# Designing a minibinder against an Aureimonas carrier domain

The target is a carrier domain-containing protein from Aureimonas, and the sequence used here may represent just one domain of it. The binder is a helical miniprotein of 84 residues.

Target sequence: MNDVTLDAIIQLVADVLEIPAGDLGPDTQGVDLAAWDSFGQVRIVLAAEAQFGVSLTMGEIETAGSIQGLFAAVQAAASRQGRQ

Starting binder: STVVDRVLEKFAQEPDYQLLRNNPDFALVAIEVIKEILRTNKGSEEELERELEKAVKEHMPEFVPEVLAEMAGGGGKKKKKKHN

Predicted starting complex, target first:
Amino acid sequence: MNDVTLDAIIQLVADVLEIPAGDLGPDTQGVDLAAWDSFGQVRIVLAAEAQFGVSLTMGEIETAGSIQGLFAAVQAAASRQGRQ
Amino acid sequence: STVVDRVLEKFAQEPDYQLLRNNPDFALVAIEVIKEILRTNKGSEEELERELEKAVKEHMPEFVPEVLAEMAGGGGKKKKKKHN
Repeated sequence: MNDVTLDAIIQLVADVLEIPAGDLGPDTQGVDLAAWDSFGQVRIVLAAEAQFGVSLTMGEIETAGSIQGLFAAVQAAASRQGRQ
Repeated sequence: STVVDRVLEKFAQEPDYQLLRNNPDFALVAIEVIKEILRTNKGSEEELERELEKAVKEHMPEFVPEVLAEMAGGGGKKKKKKHN
């Protein structure tokens, strides 16, 4: 039902943080981006939950501080809630 | 422009809360509080702000200089009056 792709994750983060998507890649770490502070993390996680219809656990949120981490966390949550 | 965005901006403007930007634990606490308020459909800006401040004081007192202000407020002893 909801497609969780790396491109969708990148675009979501870019939109939330108001930075160009071209500045983000699969290896981008939040700690290297000033806009991706803890306030940005709140906004990113909530936007991802809304866009993909998932609810991340605390453990998933803790690993979601990078593009790859957020992608994996959303995928895990989607699988856990049913693979629809 | 969302309620969440406006509340986070108010926190960002408070000098006492600037250190929360660099604390990943704030993101965990804030996300859980926000999700609970949104789940109950009680998402007023004032309620969200109050609940976030309460959670920060409960879980992260070292990042809120107001720990001393609790004493300065004449012991502002709002003891927990939770009933149940």

The site centers on a target helix that exposes hydrophobic Phe39, Val42, Val45 and Leu46 among polar Ser38, Gln41, Arg43 and Glu49. Asp37 lies in the preceding loop, while Ser55 and Leu56 lead into another helix bearing Met58, Ile61 and Glu62.

All structures and outcomes here come from computational prediction of the interface, not from measurement. Each trial edits the running best, which is initially the starting binder.

## Trial 1

The edits are Gln18→Glu, Arg21→Lys, Ala30→Val and Glu32→Lys. Loop residue Arg21 forms a salt bridge with target Asp37, lies against Phe39 and hydrogen-bonds to Ser38. Ala30, in helix 3, grazes target Val42, and the other two make no steady contact.

The predicted interface is much more stable, and this design becomes the running best. Lys21 loses the salt bridge and the Phe39 contact, but Val30 rests on target Val42 and Lys32 on Met58. Binder Tyr17 now hydrogen-bonds to target Asp37 and the Phe39 backbone. Fuller packing and the newly engaged tyrosine may explain the gain, though no edit can be credited alone.

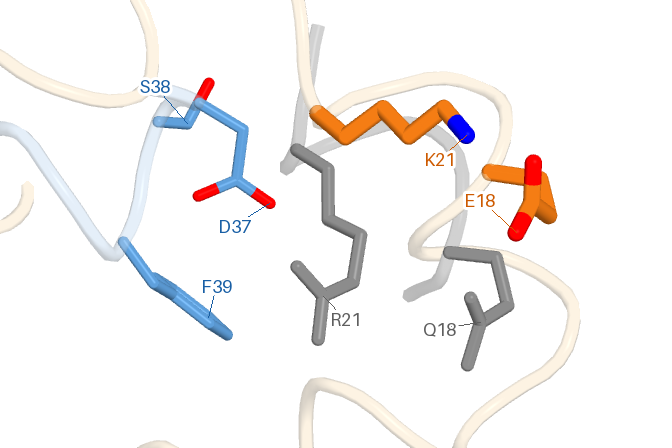
Arg21→Lys and Gln18→Glu near target Asp37, Ser38 and Phe39, with old side chains gray, new ones orange and target residues blue. These views use one predicted model apiece and draw its polar contacts as dashes; the description keeps to bonds found in a majority of the models.

## Trial 2

The edits are Leu8→Met, Tyr17→His, Lys21→Trp and Phe26→Trp. Leu8, in helix 1, covers target Phe39, Val42 and Arg43. Tyr17, in helix 2, and Lys21 hold the target's Asp37–Phe39 stretch, and Phe26 meets Phe39.

The binder is predicted to bind far worse, so the edits are dropped. Met8 keeps leucine's partners, but His17 and Trp26 lose steady contact, and Trp21 packs without the former hydrogen bonds. Losing these polar anchors probably contributes.

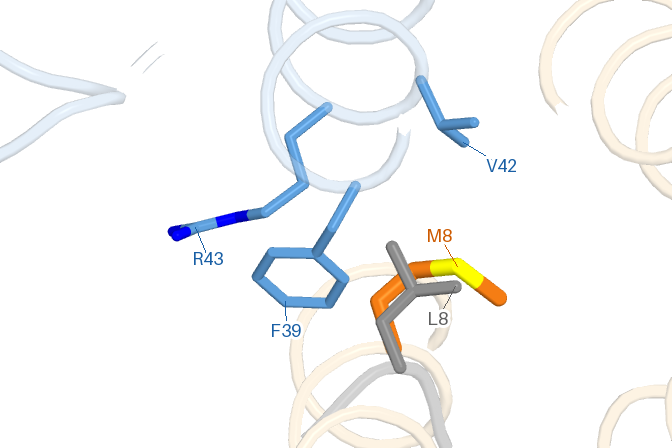
Leu8→Met beside target Phe39, Val42 and Arg43.

## Trial 3

This trial combines Leu8→Asn, Tyr17→Trp, Lys21→Pro and Lys32→Thr. The first three original residues gather around target Asp37–Arg43, while Lys32 touches Met58.

Compared with the running best, modelled binding is far looser, and the set is discarded. No reliable pose emerges, so new contacts cannot be assigned. In general, asparagine suits a hydrophobic patch poorly, and proline has no backbone NH to donate.

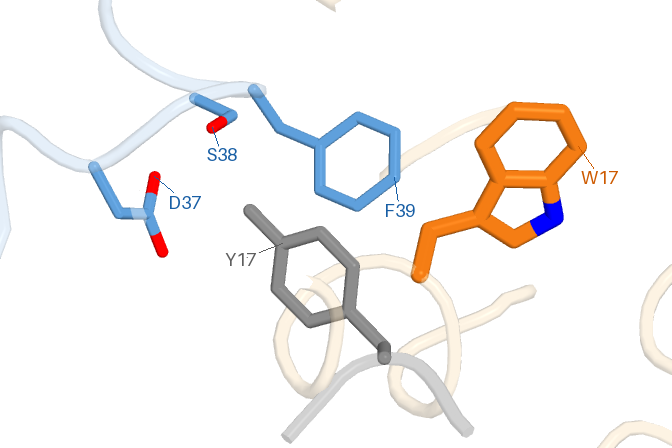
Tyr17→Trp with target Asp37, Ser38 and Phe39.

## Trial 4

The edits are Pro24→Arg in helix 3, and Pro61→Lys and Pro65→Ala in helix 4. None of these prolines steadily touches the target.

The predicted effect on binding is favorable, making this the running best. The replacements also stay clear of the target, but binder Lys35 gains a hydrogen bond to target Ser55 and contact with Ile61. The benefit is probably indirect, perhaps because the helices settle differently without proline.

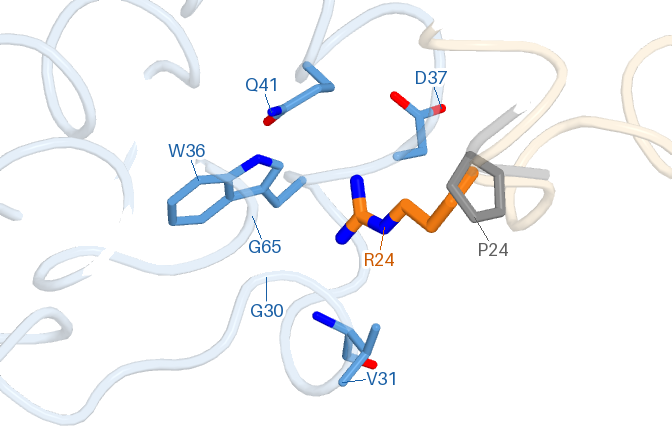
Pro24→Arg near target Trp36, Asp37 and Gln41.

## Trial 5

The edits are Lys21→Leu, Asn22→Gln and Ile34→Val. Lys21 hydrogen-bonds through its backbone to target Ser38, which Asn22 brushes. Ile34 lightly touches target Val42 and Leu46.

The modelled interface is about as stable as before, and the running best stands. Leu21 preserves the hydrogen bonds, as suits an interaction made by the main chain. Gln22 remains peripheral, and Val34 rests on target Leu46.

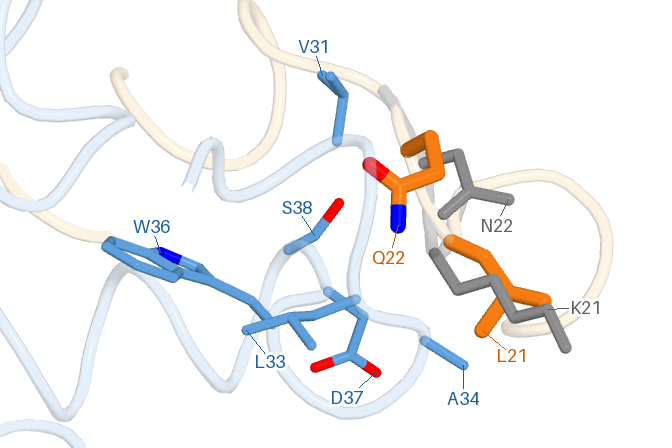
Asn22→Gln and Lys21→Leu near target Trp36, Asp37 and Ser38.

## Trial 6

The edits are Ile31→Leu, Lys35→Asp and Met60→Leu. In helix 3, Ile31 sits against target Gln41, Val42, Val45 and Ile61. Lys35 forms a salt bridge with target Glu49 and hydrogen-bonds to Ser55 and the Leu56 backbone. Met60 grazes target Phe39.

This binder is expected to bind worse and is set aside. Leu31 remains well packed and Leu60 loses contact. Asp35 places a negative charge near target Glu49, so repulsion and lost hydrogen bonds are the likeliest causes.

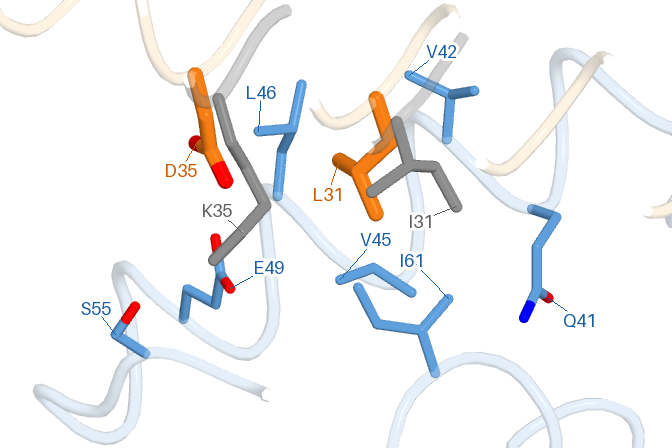
Ile31→Leu and Lys35→Asp facing target Val42, Val45, Glu49, Ser55 and Ile61.

## Trial 7

The edits are Arg24→Trp, Ile31→Tyr and Val56→Leu. Arg24 has no steady partner, Ile31 occupies the target's hydrophobic center, and Val56 skims target Phe39.

The combination produces looser predicted binding and is not kept. Trp24 reaches target Gln41, binder Leu56 meets target Phe39, and Tyr31 spreads widely, hydrogen-bonding to target Glu49. Binder Lys35, however, loses its packing against target Glu49 and its bond to Ser55. The ring may crowd it, so extra contacts need not help.

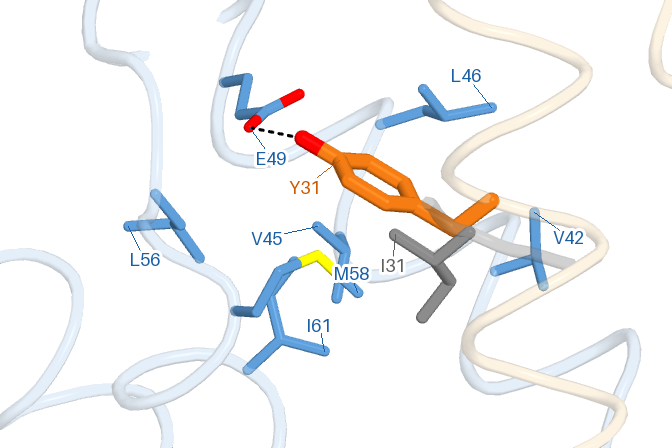
Ile31→Tyr among target Val42, Val45, Leu46, Glu49, Met58 and Ile61.

## Trial 8

The edits are Leu8→Arg, Lys21→Asp, Arg24→Asn and Ala27→Arg. Leu8 covers target Phe39, Val42 and Arg43, Lys21 and Ala27 meet Ser38, and Arg24 has no steady contact.

The computed effect is strongly unfavorable, leaving the running best unchanged. The pose shifts, with Arg8 leaving target Val42 and Arg43 to pair with Asp37. Asp21 brings a like charge near that aspartate, and Arg27 makes only glancing contact. The new salt bridge apparently cannot offset the disruption.

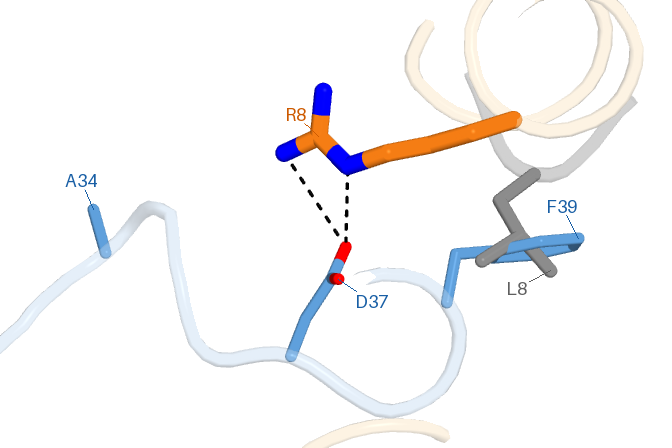
Leu8→Arg with target Ala34, Asp37 and Phe39, the old binder laid onto the new pose.

## Trial 9

The edits are Phe11→Leu, Tyr17→Phe, Ile34→Phe and Lys35→Tyr. Phe11 touches target Phe39, and Ile34 grazes Val42 and Leu46. Tyr17 and Lys35 supply polar links at opposite ends of the site.

The predicted interface is far less stable, and the edits are dropped. All four replacements pack against the target, but Phe17 lacks tyrosine's hydrogen-bonding hydroxyl. Tyr35 hydrogen-bonds to target Glu49 but cannot form a salt bridge. Added packing seems a poor substitute for those links.

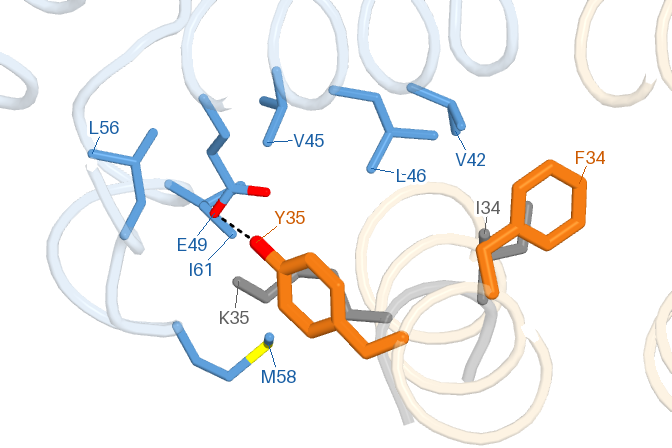
Lys35→Tyr and Ile34→Phe against target Val42, Leu46, Glu49, Met58 and Ile61.

## Trial 10

The edits are Val4→Ile, Leu20→Phe, Asn22→His and Ala27→Ser. Val4 brushes target Leu46. The others meet target Ser38, Leu20 through a backbone hydrogen bond.

The binder is predicted to bind worse and is not retained. Ile4 packs against target Leu46, Phe20 keeps the hydrogen bond and Ser27 also reaches Gln41. Elsewhere, binder Leu28 loses target Met58, and binder Lys35 loses target Ser55 and Ile61. The contacts point to no clear cause.

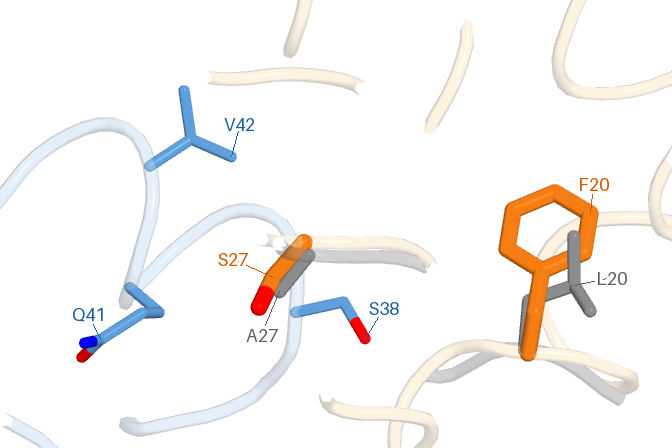
Ala27→Ser and Leu20→Phe near target Ser38, Gln41 and Val42.

## Trial 11

The edits are Glu14→Ser, Lys32→Leu, Asn41→Phe and Ala65→Glu. Only Lys32 steadily touches the target, at Met58.

Modelled binding is roughly equivalent, so the running best stays. Leu32 keeps that contact, and the others remain off the interface. Position 32 seems to work through its hydrocarbon portion, without needing a charge.

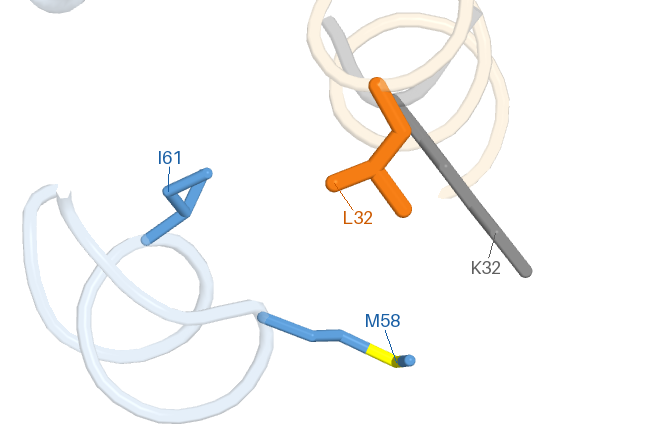
Lys32→Leu beside target Met58 and Ile61.

## Trial 12

The edits are Asn22→Leu, Leu28→Ile and Val30→Ile. Asn22 grazes target Ser38, Leu28 lies across Met58, Ile61 and Glu62, and Val30 touches Val42.

The predicted effect is essentially neutral, and the edits are not adopted. Ile30 keeps target Val42, while Ile28 retains only Glu62. These positions appear to tolerate similar aliphatic side chains.

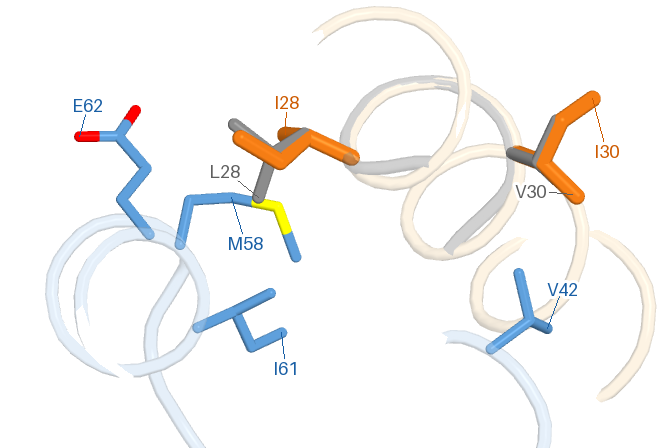
Leu28→Ile and Val30→Ile with target Val42, Met58, Ile61 and Glu62.

## Trial 13

The edits are Leu20→Ile, Ile31→Leu, Lys35→Thr and Met60→Glu. Leu20 bonds to target Ser38, Ile31 covers Val42 and Val45, Lys35 pairs with Glu49, and Met60 skims Phe39.

The computed interface is much less stable, and the set is discarded. Ile20 and Leu31 keep similar contacts, while Glu60 has none. Thr35 only brushes target Leu46, probably being too short, as well as uncharged, to replace lysine.

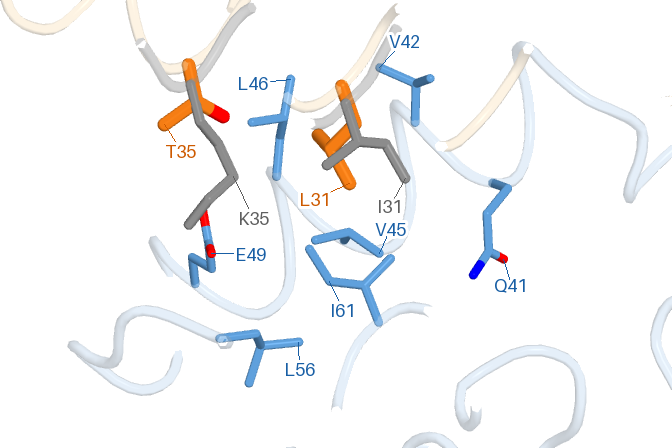
Ile31→Leu and Lys35→Thr facing target Val45, Leu46, Glu49, Leu56 and Ile61.

## Trial 14

The edits are Leu8→Asn, Leu20→Asn and Lys32→Met. The original residues meet the target at Phe39, Val42 and Arg43, at Ser38, and at Met58, respectively.

The binder is expected to bind far worse and is dropped. As in the earlier trial with Asn8, no dependable pose is found. Making two leucines polar may weaken both the interface and the binder's own core.

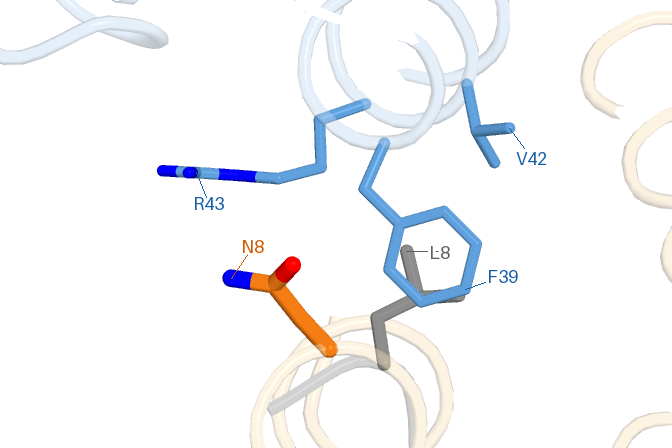
Leu8→Asn with target Phe39, Val42 and Arg43.

## Trial 15

The edits are Ala27→His, Leu28→Ala and Lys35→Asn, all in helix 3. Ala27 touches target Ser38, Leu28 spans Met58, Ile61 and Glu62, and Lys35 links Glu49, Ser55 and Leu56.

Predicted binding is looser, and the running best stands. His27 adds target Gln41, but Ala28 keeps only Met58, and Asn35 only a hydrogen bond to Glu49. Binder Lys32 takes over the bond to target Leu56, apparently without making up the losses.

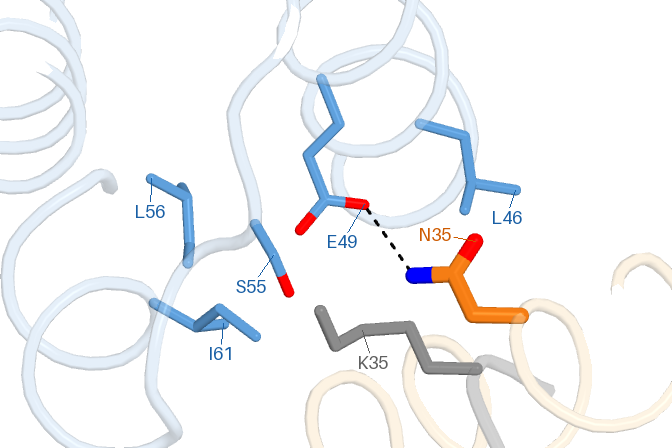
Lys35→Asn near target Leu46, Glu49, Ser55, Leu56 and Ile61.

## Trial 16

The edits are Leu8→Met, Tyr17→Trp, Leu20→Met and Leu28→Phe. Leu8 covers target Phe39, Val42 and Arg43, Tyr17 and Leu20 hydrogen-bond along Asp37–Phe39, and Leu28 lies on the Met58 helix.

The modelled effect is strongly unfavorable, and nothing is carried forward. Met20 and Phe28 preserve their contacts, but Met8 retains only target Phe39, and Trp17 packs without hydrogen bonds. Both losses plausibly matter.

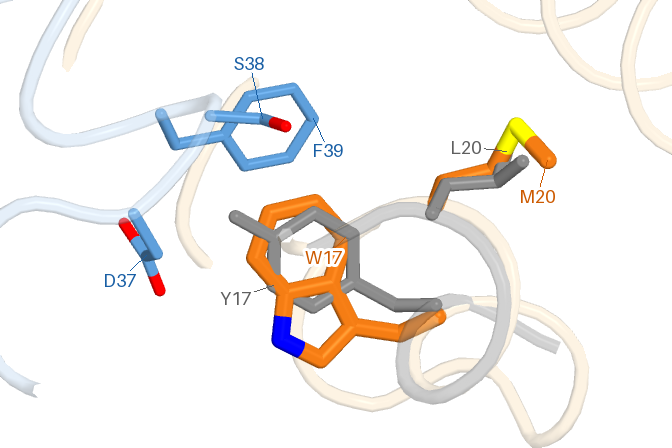
Tyr17→Trp and Leu20→Met beside target Asp37, Ser38 and Phe39.

## Trial 17

The edits are Leu8→Ala, Asn22→Ser and Ala27→Leu. Leu8 lies on target Phe39, Val42 and Arg43, while Asn22 and Ala27 border Ser38.

The predicted interface is far less stable, so the edits are dropped. Ala8 and binder Val30 both lose target Val42. Leu27 reaches target Gln41, while binder Asn23 loses its backbone bond to target Ser38. Too little bulk at position 8 and too much at 27 may unseat the binder.

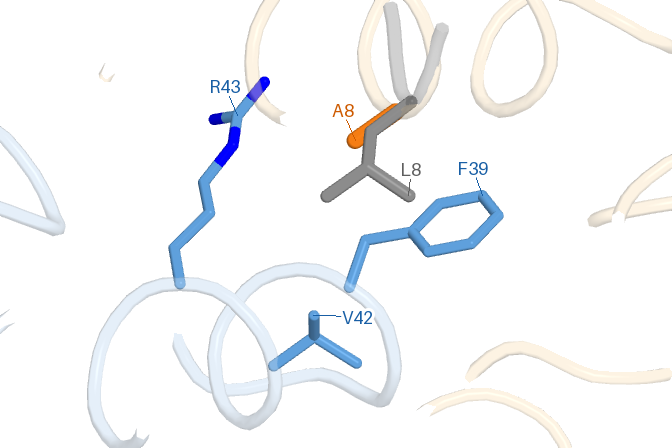
Leu8→Ala against target Phe39, Val42 and Arg43.

## What the target wants from a binder

The best design comes from Trial 4 and carries Gln18→Glu, Arg21→Lys, Pro24→Arg, Ala30→Val, Glu32→Lys, Pro61→Lys and Pro65→Ala. Its interface is confidently modelled, and it is predicted to bind far better than the starting binder.

Final binder: STVVDRVLEKFAQEPDYELLKNNRDFALVVIKVIKEILRTNKGSEEELERELEKAVKEHMKEFVAEVLAEMAGGGGKKKKKKHN

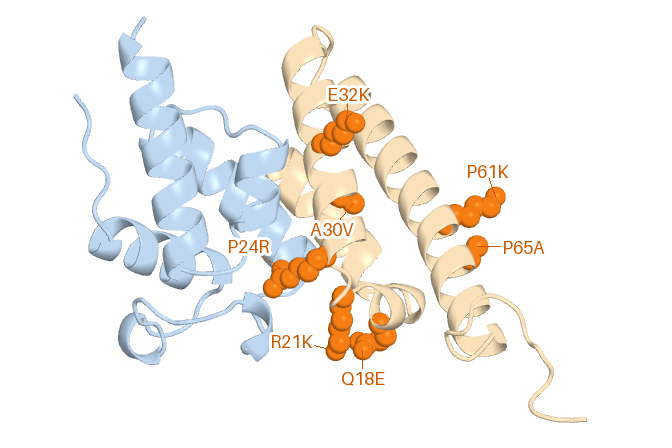
The whole final complex, with the target pale blue, the binder pale orange and side chains that differ from the start as orange spheres.

The predictions favor a hydrophobic center held between polar anchors, although edits always come in groups, so each preference is an inference. In the center, binder Leu8, Phe11, Ala12 and Phe26 surround target Phe39, while binder Val30 and Ile31 cover target Val42. Every set that replaces Leu8 or Ile31 fares worse. Binder Asp5 adds a salt bridge to target Arg43.

At one end, the predictions favor tyrosine at binder position 17, hydrogen-bonding to target Asp37 and the Phe39 backbone. The backbone of binder residues 20, 21 and 23 holds target Ser38, with a small alanine preferred at 27. At the other end, they favor long, positive Lys35 for target Glu49, Ser55 and Leu56. Binder positions 28 and 32 offer hydrocarbon to the target's Met58 helix and tolerate some variation.

The predictions argue against polar or undersized residues at binder position 8, added bulk at 27 or 31, and acidic side chains facing target Asp37 or Glu49. They also favor removing the prolines from the binder's third and fourth helices, and keeping the polar anchors even where a replacement offers more packing.